# Minibinder design against the CRISPR protein Cse2/CasB

The surface covered by the binder was a largely helical, arginine-rich patch of Cse2/CasB, a bacterial type I-E CRISPR-associated protein. Lysines bordered it, and a phenylalanine and small alanines offered some nonpolar ground. The 76-residue minibinder lay across it with its third and fourth helices.

Target sequence: MQNSQPEVVEKTPESLASIIGRISGLIASEHFPNSDRAALKRMNPKKEPPLSFYRFAFRHLSQNWQTQRKAWQAVLNGMALMSPHIHRPDQPLGKVLAEERYSEARLERLLGAGDEIQRTLILRAVRFLAAKKQAVNWVDIAYLLLTHEPDKRENLHMNIARHYYQNLESKEQ

Starting binder: SREAIIREMAQRPEDDELNDPIFLEVRERLKKSGLFELLDEIIAEAAAGGESDEDVEEDVLAAFAVYREELEAALQ

Here is the predicted structure of the unmutated complex.
Amino acid sequence: MQNSQPEVVEKTPESLASIIGRISGLIASEHFPNSDRAALKRMNPKKEPPLSFYRFAFRHLSQNWQTQRKAWQAVLNGMALMSPHIHRPDQPLGKVLAEERYSEARLERLLGAGDEIQRTLILRAVRFLAAKKQAVNWVDIAYLLLTHEPDKRENLHMNIARHYYQNLESKEQ
Amino acid sequence: SREAIIREMAQRPEDDELNDPIFLEVRERLKKSGLFELLDEIIAEAAAGGESDEDVEEDVLAAFAVYREELEAALQ
Repeated sequence: MQNSQPEVVEKTPESLASIIGRISGLIASEHFPNSDRAALKRMNPKKEPPLSFYRFAFRHLSQNWQTQRKAWQAVLNGMALMSPHIHRPDQPLGKVLAEERYSEARLERLLGAGDEIQRTLILRAVRFLAAKKQAVNWVDIAYLLLTHEPDKRENLHMNIARHYYQNLESKEQ
Repeated sequence: SREAIIREMAQRPEDDELNDPIFLEVRERLKKSGLFELLDEIIAEAAAGGESDEDVEEDVLAAFAVYREELEAALQ
């Protein structure tokens, strides 16, 4: 007679939203080493990352981060640039860009760009938000960097545009 | 103020007439940080994309603002 056997549940993959909430909290924390934050802040995803990146990635990212290393470099770089005002799940990217008057032409270019150019344009938008001390839903940004399937990318673009146009008028005054 | 000085330097990066020791130190730290290389990339990419001068200037100022706290500490 066999006992009831529990499933092996310890290996349920962590969702992207959970990963983003956790790592943004780590980078924003006063306990995060200032030297590590500075190293992440100075990264250039076009160049080989520093050991601080690899240490962070192996400790805190899912095991498959390596297949999308440049995207994860951009995520960590952007979060460090925005620290301590990084992640707010209730502030969609399109909404925040509209409220801060990010130009429509720049948003259109950002959404239409391919891999390397898009990472560059996303980091420009991140610096724009960092300069305004405006946190944002980093799950939206991470999806832009990590999603390659065309139908899913089109849905991401449509949702960002929807939030942008829904909120553009709120800053008219 | 130091913020106004930093902002003005962001808008005039190659002005040798600024011989004030504060401006010279800020410029040297910006060179060592790689910020000027970043600015060159921003300007080149914006030109390739046909972006307006106003949008480019905003992104240049945003890049400087991100490093402002480090620059202000260096001026202490």

All structures and binding effects described here were computed with a model, and none was measured. Each mutant was made from the current lead, the best design up to that point, and compared with it. Substitutions always refer to the binder.

## The arginine patch and the binder's first helix

The first mutant was E45Q+A62I. In helix 3, E45 had formed a salt bridge with target R109, and in helix 4, A62 had rested against target R127. The variant was predicted to be a worse binder than the starting design. The model could not place it with confidence, so its contacts were unknown. Lost charge or crowding by the branched isoleucine could each have been responsible.

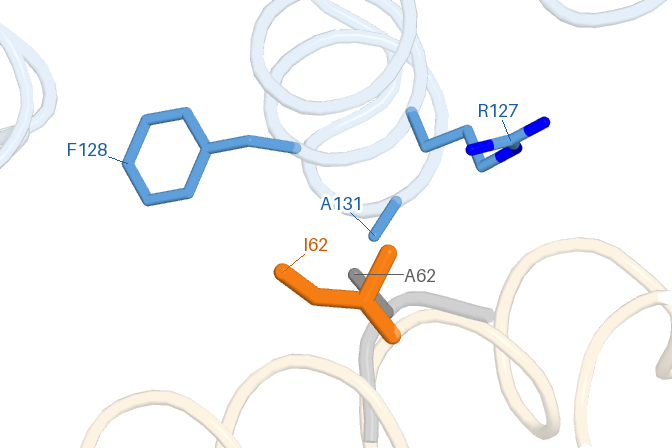
A62I near target R127, F128 and A131, with the old side chain in gray, the new one in orange and target residues in blue. Throughout, dashed lines are the polar contacts of just the one model drawn; the description keeps to bonds found in a majority of the models.

E45G+E51M+E70L replaced three glutamates. E45 had paired with target R109, the loop residue E51 with R109 and R124, and E70 had only grazed R42. According to the structural model, binding decreased sharply, and no reliable pose emerged. Stripping acids from beside the arginines was a likely cause, though glycine may also have loosened helix 3.

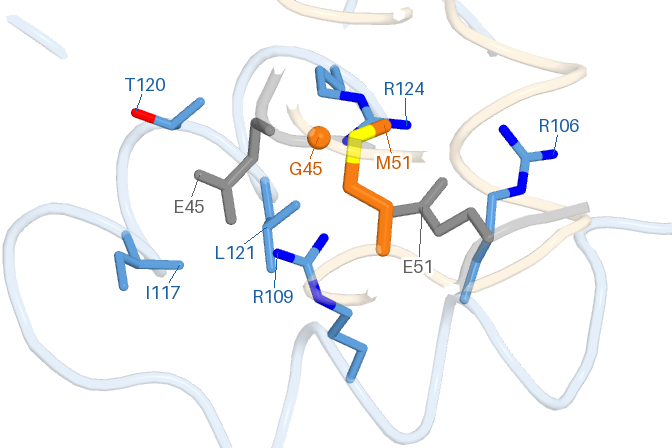
E51M and E45G laid onto the earlier design's pose, near target R106, R109, L121 and R124.

E3Q neutralized a helix 1 residue with no lasting target contact. It improved the predicted affinity, and the mutant became the current lead. Q3 also stayed clear of the target, while binder E45 gained a salt bridge with target R124. The contacts did not explain how so distant a change would act.

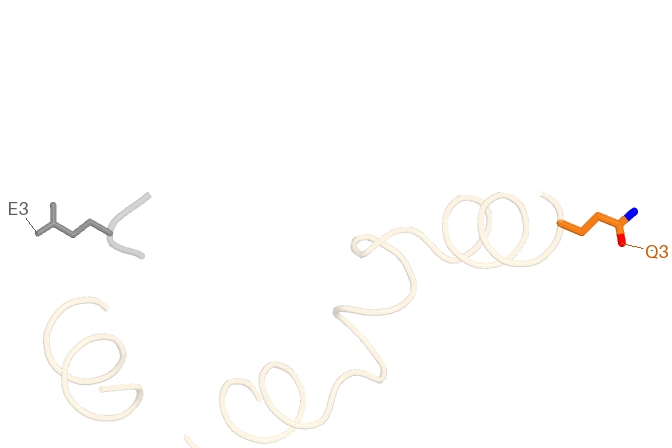
E3Q, with the old binder laid onto the new pose and no target residue close enough to draw.

E45V+V66D altered E45, now paired with target R109 and R124, and V66, which lay against target R127. The model made this a far worse binder than the current lead and found no convincing pose. The pair removed a charge from an ionic site and put one into a packing site, and either could have done the damage.

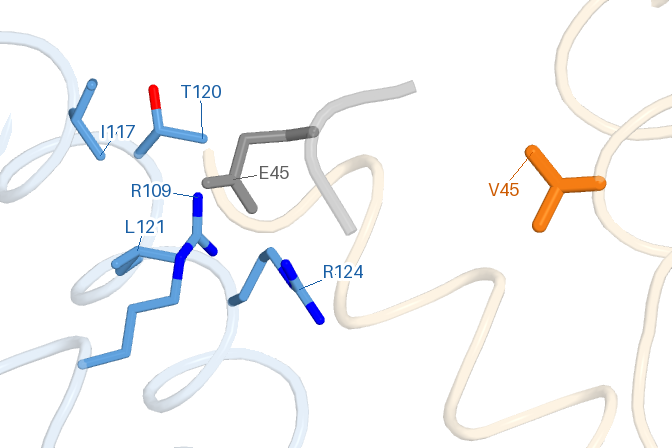
E45V laid onto the earlier design's pose, near target R109, I117, T120, L121 and R124.

## Helix 4 along R106, F128 and A131

E58K reversed the charge of a residue that formed a salt bridge with target R106 and leaned on F128. Modelled binding decreased, and the binder's placement became uncertain. A lysine here would trade attraction to R106 for repulsion, which probably accounted for the loss.

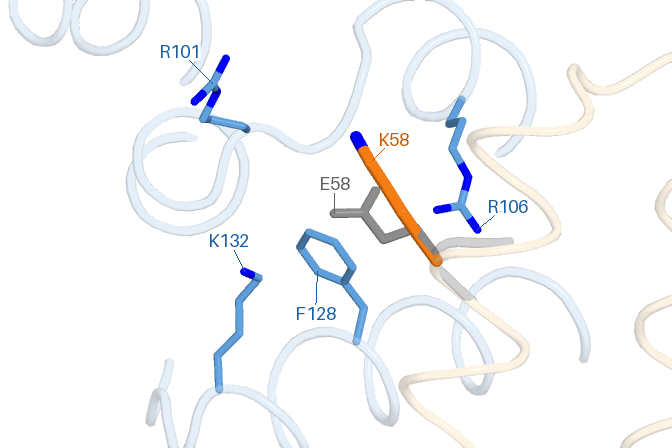
E58K beside target R101, R106, F128 and K132.

S1M+E58Q+E69D combined changes at S1, which had no stable contact, at E58, against target R106 and F128, and at E69, paired with target K133. The predicted affinity was compromised. M1 remained free, D69 kept the K133 pairing, and Q58 held F128 but lost the R106 salt bridge. Binder E51 came to pack on target R109, while E45 lost its bridge to R109 and V66 its packing on R127. Together with E58K, this suggested that position 58 needed its charge, although E58Q was not tested alone.

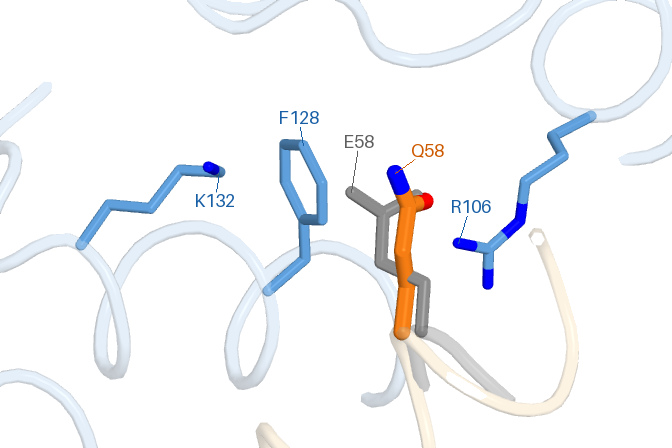
E58Q beside target R106, F128 and K132.

In K32E+A65I+E69D, the old K32 of helix 2 had brushed target R42, A65 had sat on A131, and E69 had paired with K133. This variant was predicted to bind better and became the current lead. E32 made no steady contact, I65 packed on A131, and D69 retained the salt bridge, while binder A62 came away from target R127. Isoleucine may have covered the small A131 more fully, and the added negative charge may have suited the basic target, but this mutant could not separate the effects.

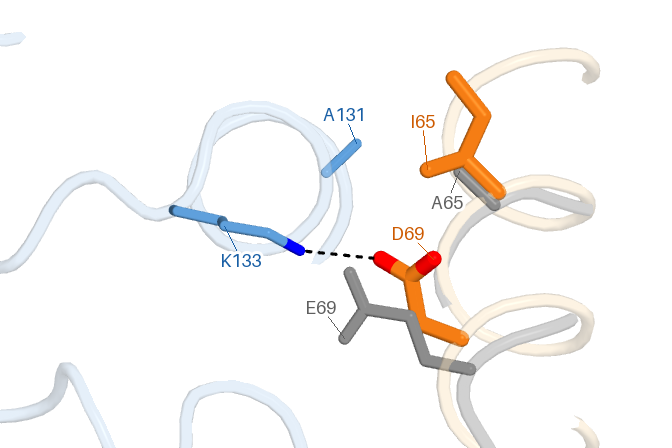
A65I and E69D opposite target A131 and K133.

## Positions 45 and 65 at either end of the interface

E45A shortened the glutamate that, in the current lead, packed on target T120 and paired with R124. The model showed a large decrease in binding. A45 scarcely reached R124, binder I42 lost its packing on that arginine, and E51 lost its bridge to R109, although A62 returned to R127. As a single substitution, it showed that E45 mattered in its own right, probably by supplying both the reach and the charge to hold the arginine cluster.

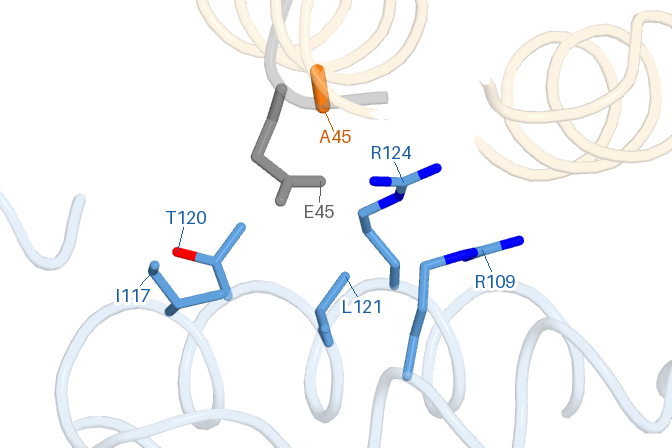
E45A facing target R109, I117, T120, L121 and R124.

I65A put the original alanine back in place of the isoleucine on target A131. The computed affinity was severely compromised. A65 still touched A131, but binder D55 lost its hydrogen bond to target S103 and its bridge to R106, and D69 lost K133. The larger side chain therefore seemed to seat all of helix 4, at least with E32 and D69 present.

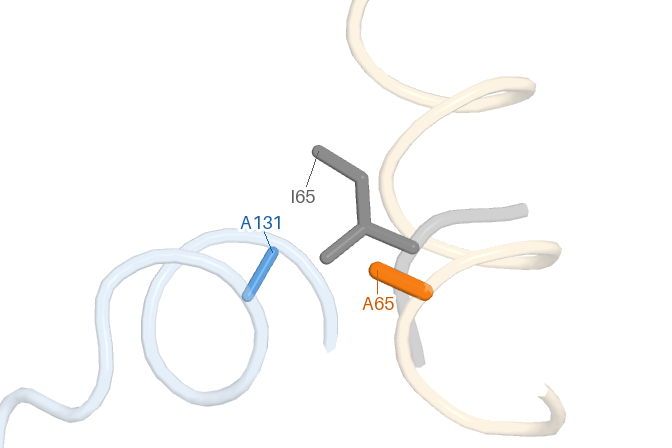
I65A opposite target A131.

## The core of the interface and the positions around it

A47I+V56I enlarged one residue in helix 3 and one in helix 4, neither in steady contact with the target. The mutant was a better predicted binder and was carried forward as the current lead. Neither isoleucine engaged the target. Binder G49 gained a backbone hydrogen bond to target R109 and E51 packed on R106, while D59 lost its bridge to R124. Firmer packing within the binder was a possible explanation, with neither substitution tested separately.

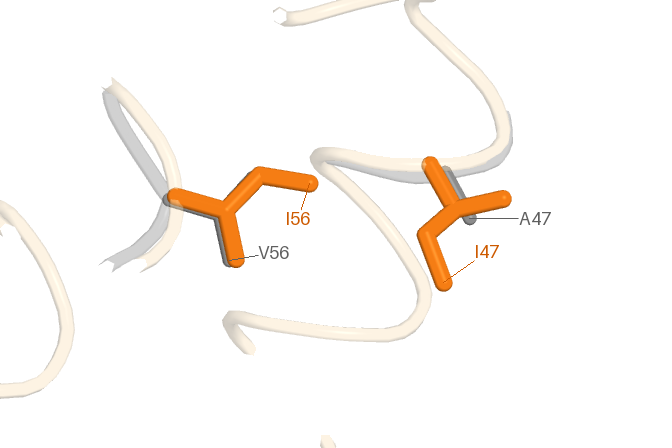
A47I and V56I, with no target residue close enough to draw.

A62L added bulk where alanine now rested on target F128. In the structural model, binding decreased greatly. L62 still touched F128, but the binder shifted, breaking the contacts of L38 with target R127, I42 with R124 and E45 with R109. Instead, binder S33 met target R42, E41 met K47, and I42 moved to R127. Leucine probably did not fit this tight spot, a reading also consistent with the earlier mutant containing A62I.

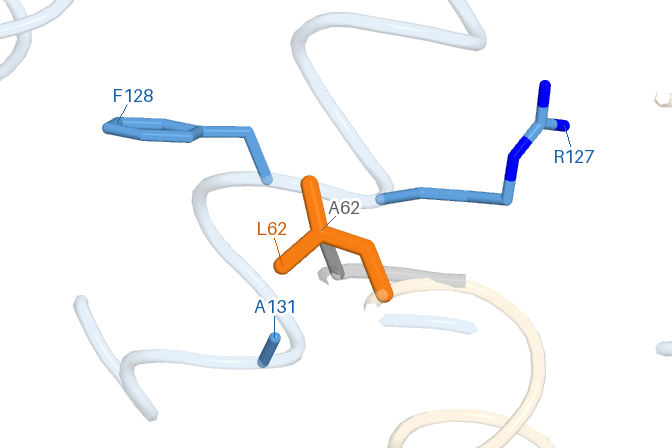
A62L beside target R127, F128 and A131.

A4E+E57L+E72L changed three residues that lacked any persistent target contact. The predicted affinity was weakened. The new side chains stayed off the target too, yet binder L38, I42 and E45 lost their contacts with target R127, R124 and R109, respectively. S33 and L38 now met target R42, and E41 met N44. Reduced negative charge or new exposed leucines might have favored this arrangement, but no direct contact accounted for it.

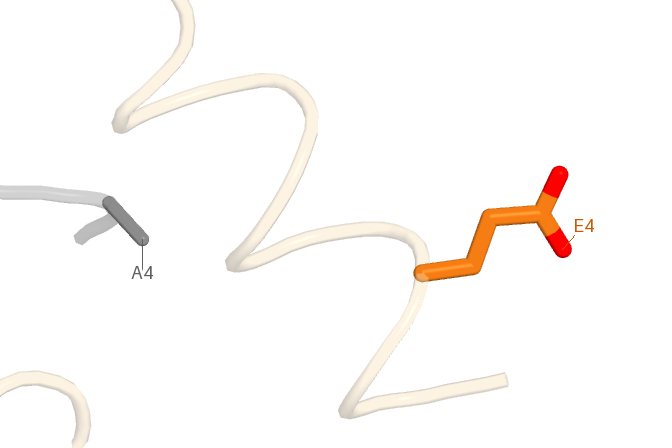
A4E from the triple mutant, with the old binder laid onto the new pose and no target residue close enough to draw.

A4E was then made alone, at a helix 1 position away from the target. It was predicted to bind about as well as the current lead, which was retained. E4 made no contact. Binder D59 exchanged packing on target R124 for a salt bridge, and G49 lost its hydrogen bond to R109. A4E by itself thus seemed unlikely to explain the previous result.

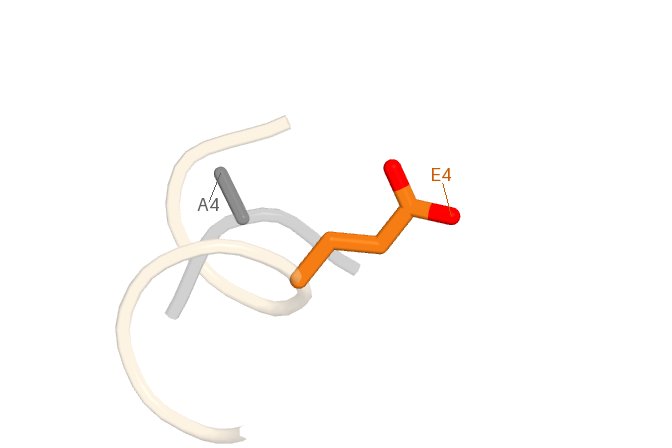
A4E alone, with no target residue close enough to draw.

G49S+D55W+V66L altered three interface residues. The G49 backbone had bonded to target R109, D55 had engaged S103 and R106, and V66 had nestled among R127, A130 and A131. Modelled binding fell steeply and the pose moved. S49 only skimmed R124, and W55 lay on S103, R106 and F128 without the aspartate's polar bonds. L66 packed on L81, R127 and A130, with a backbone hydrogen bond to K41. Binder L38, I42 and E45 again lost arginine contacts, as L38 moved to target R42 and N44 and E37 paired with K47. Added bulk and the lost charge were plausible causes, though no one substitution could be blamed.

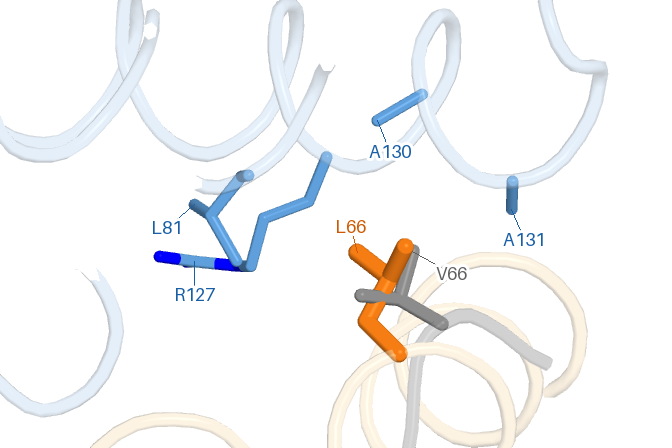
V66L among target L81, R127, A130 and A131.

## Helix 3, the following loop and the end of helix 4

In L38I+E51L+A63Q, L38 had packed on target R127, E51 had lain along R106 and R109 while pairing with R109 and R124, and A63 had just reached R127. The predicted affinity was badly compromised, with no dependable pose. Leucine could not replace the salt bridges of E51, and both mutants lacking this acid fared very poorly, although each carried other substitutions.

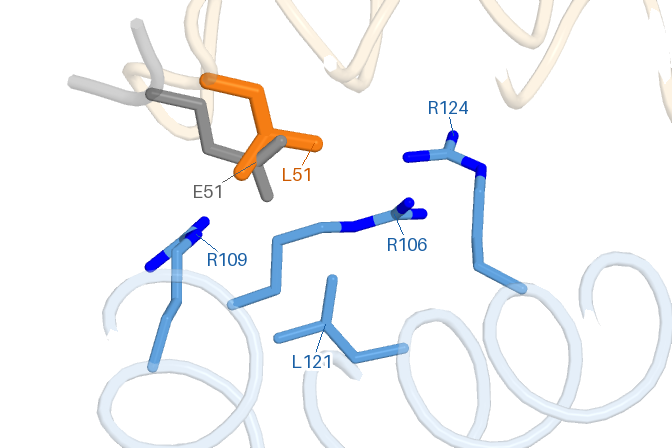
E51L near target R106, R109, L121 and R124.

E72L on its own replaced a glutamate late in helix 4 that had no regular target partner. The variant was computed to be about as good a binder as the current lead and was not kept. L72 stayed free, and binder D59 and G49 changed as they had with A4E. Since both single substitutions were tolerated, the loss with A4E+E57L+E72L probably came from E57L or from the combination.

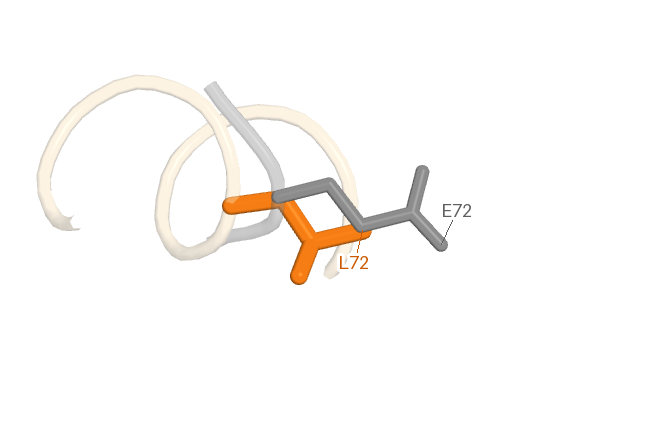
E72L, with no target residue close enough to draw.

A46G removed a helix 3 methyl group that lightly touched target R124. According to the model, binding was essentially unaffected, and the current lead stood. G46 lay at the fringe of R109 and R124. Binder D59 regained its bridge to R124, while E51 lost its packing on R106 and G49 its bond to R109. The methyl apparently contributed little, and the G49 bond again looked dispensable.

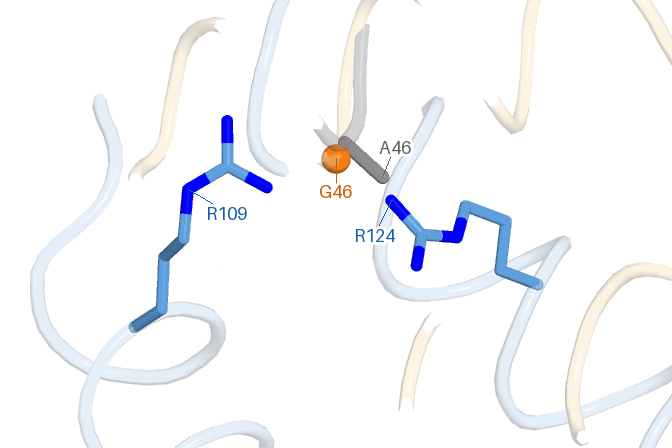
A46G near target R109 and R124.

L38E+A62S made two nonpolar residues polar: L38, on target R127, and A62, on F128. The predicted affinity was reduced. E38 did form a salt bridge with R127, while S62 made only glancing contact with R127, F128 and A131. The new ion pair evidently did not offset the lost nonpolar packing, though the cost could not be assigned to either position.

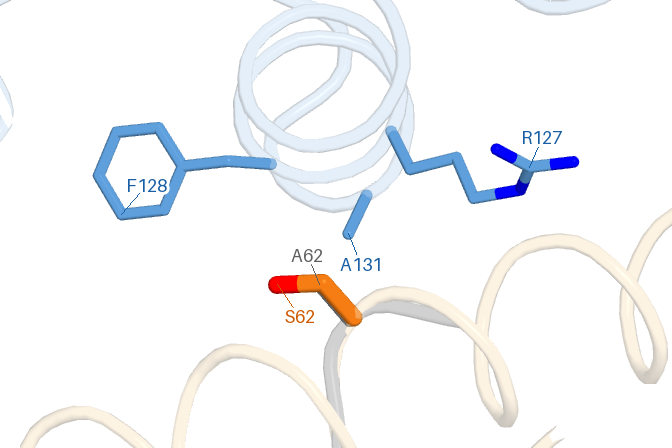
A62S beside target R127, F128 and A131.

## What the target favored

The best design was the lead produced by A47I+V56I, carrying E3Q+K32E+A47I+V56I+A65I+E69D in all. It was predicted to bind far better than the starting design, with a confidently modelled interface.

Final binder: SRQAIIREMAQRPEDDELNDPIFLEVRERLKESGLFELLDEIIAEAIAGGESDEDIEEDVLAAFIVYRDELEAALQ

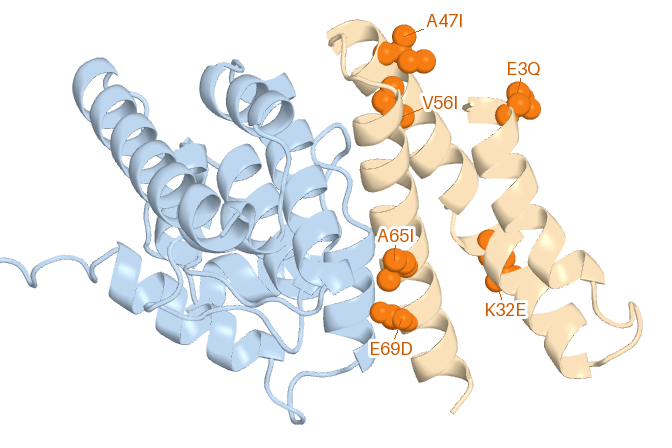
The final complex, with the target in pale blue, the binder in pale orange and side chains that differ from the start as orange spheres.

The predictions favored acidic side chains against the target's arginines: binder E45 and E51 at R109 and R124, and D55, E58 and D59 at R106. Single substitutions supported E45 and E58 most directly. At the margins, E41 paired with target K46, and either acid at position 69 could pair with K133.

Beside this charged core, the model favored nonpolar side chains of the right size. Position 62 did best as alanine against target F128, whereas position 65 preferred isoleucine to alanine over A131. Binder L38 and I42 lay on target R127 and R124, and V66 sat among R127, A130 and A131. Isoleucines at 47 and 56 were favored as a pair, while positions 4, 46 and 72 tolerated the substitutions tried singly.

The predictions argued against neutralizing or reversing the core acids, enlarging position 62 or shrinking position 65. Less directly, they argued against putting charges in place of L38 or V66. A new contact was not enough by itself: mutants that drew the binder toward target R42, at the expense of contacts with R109, R124 and R127, were consistently predicted to bind more weakly.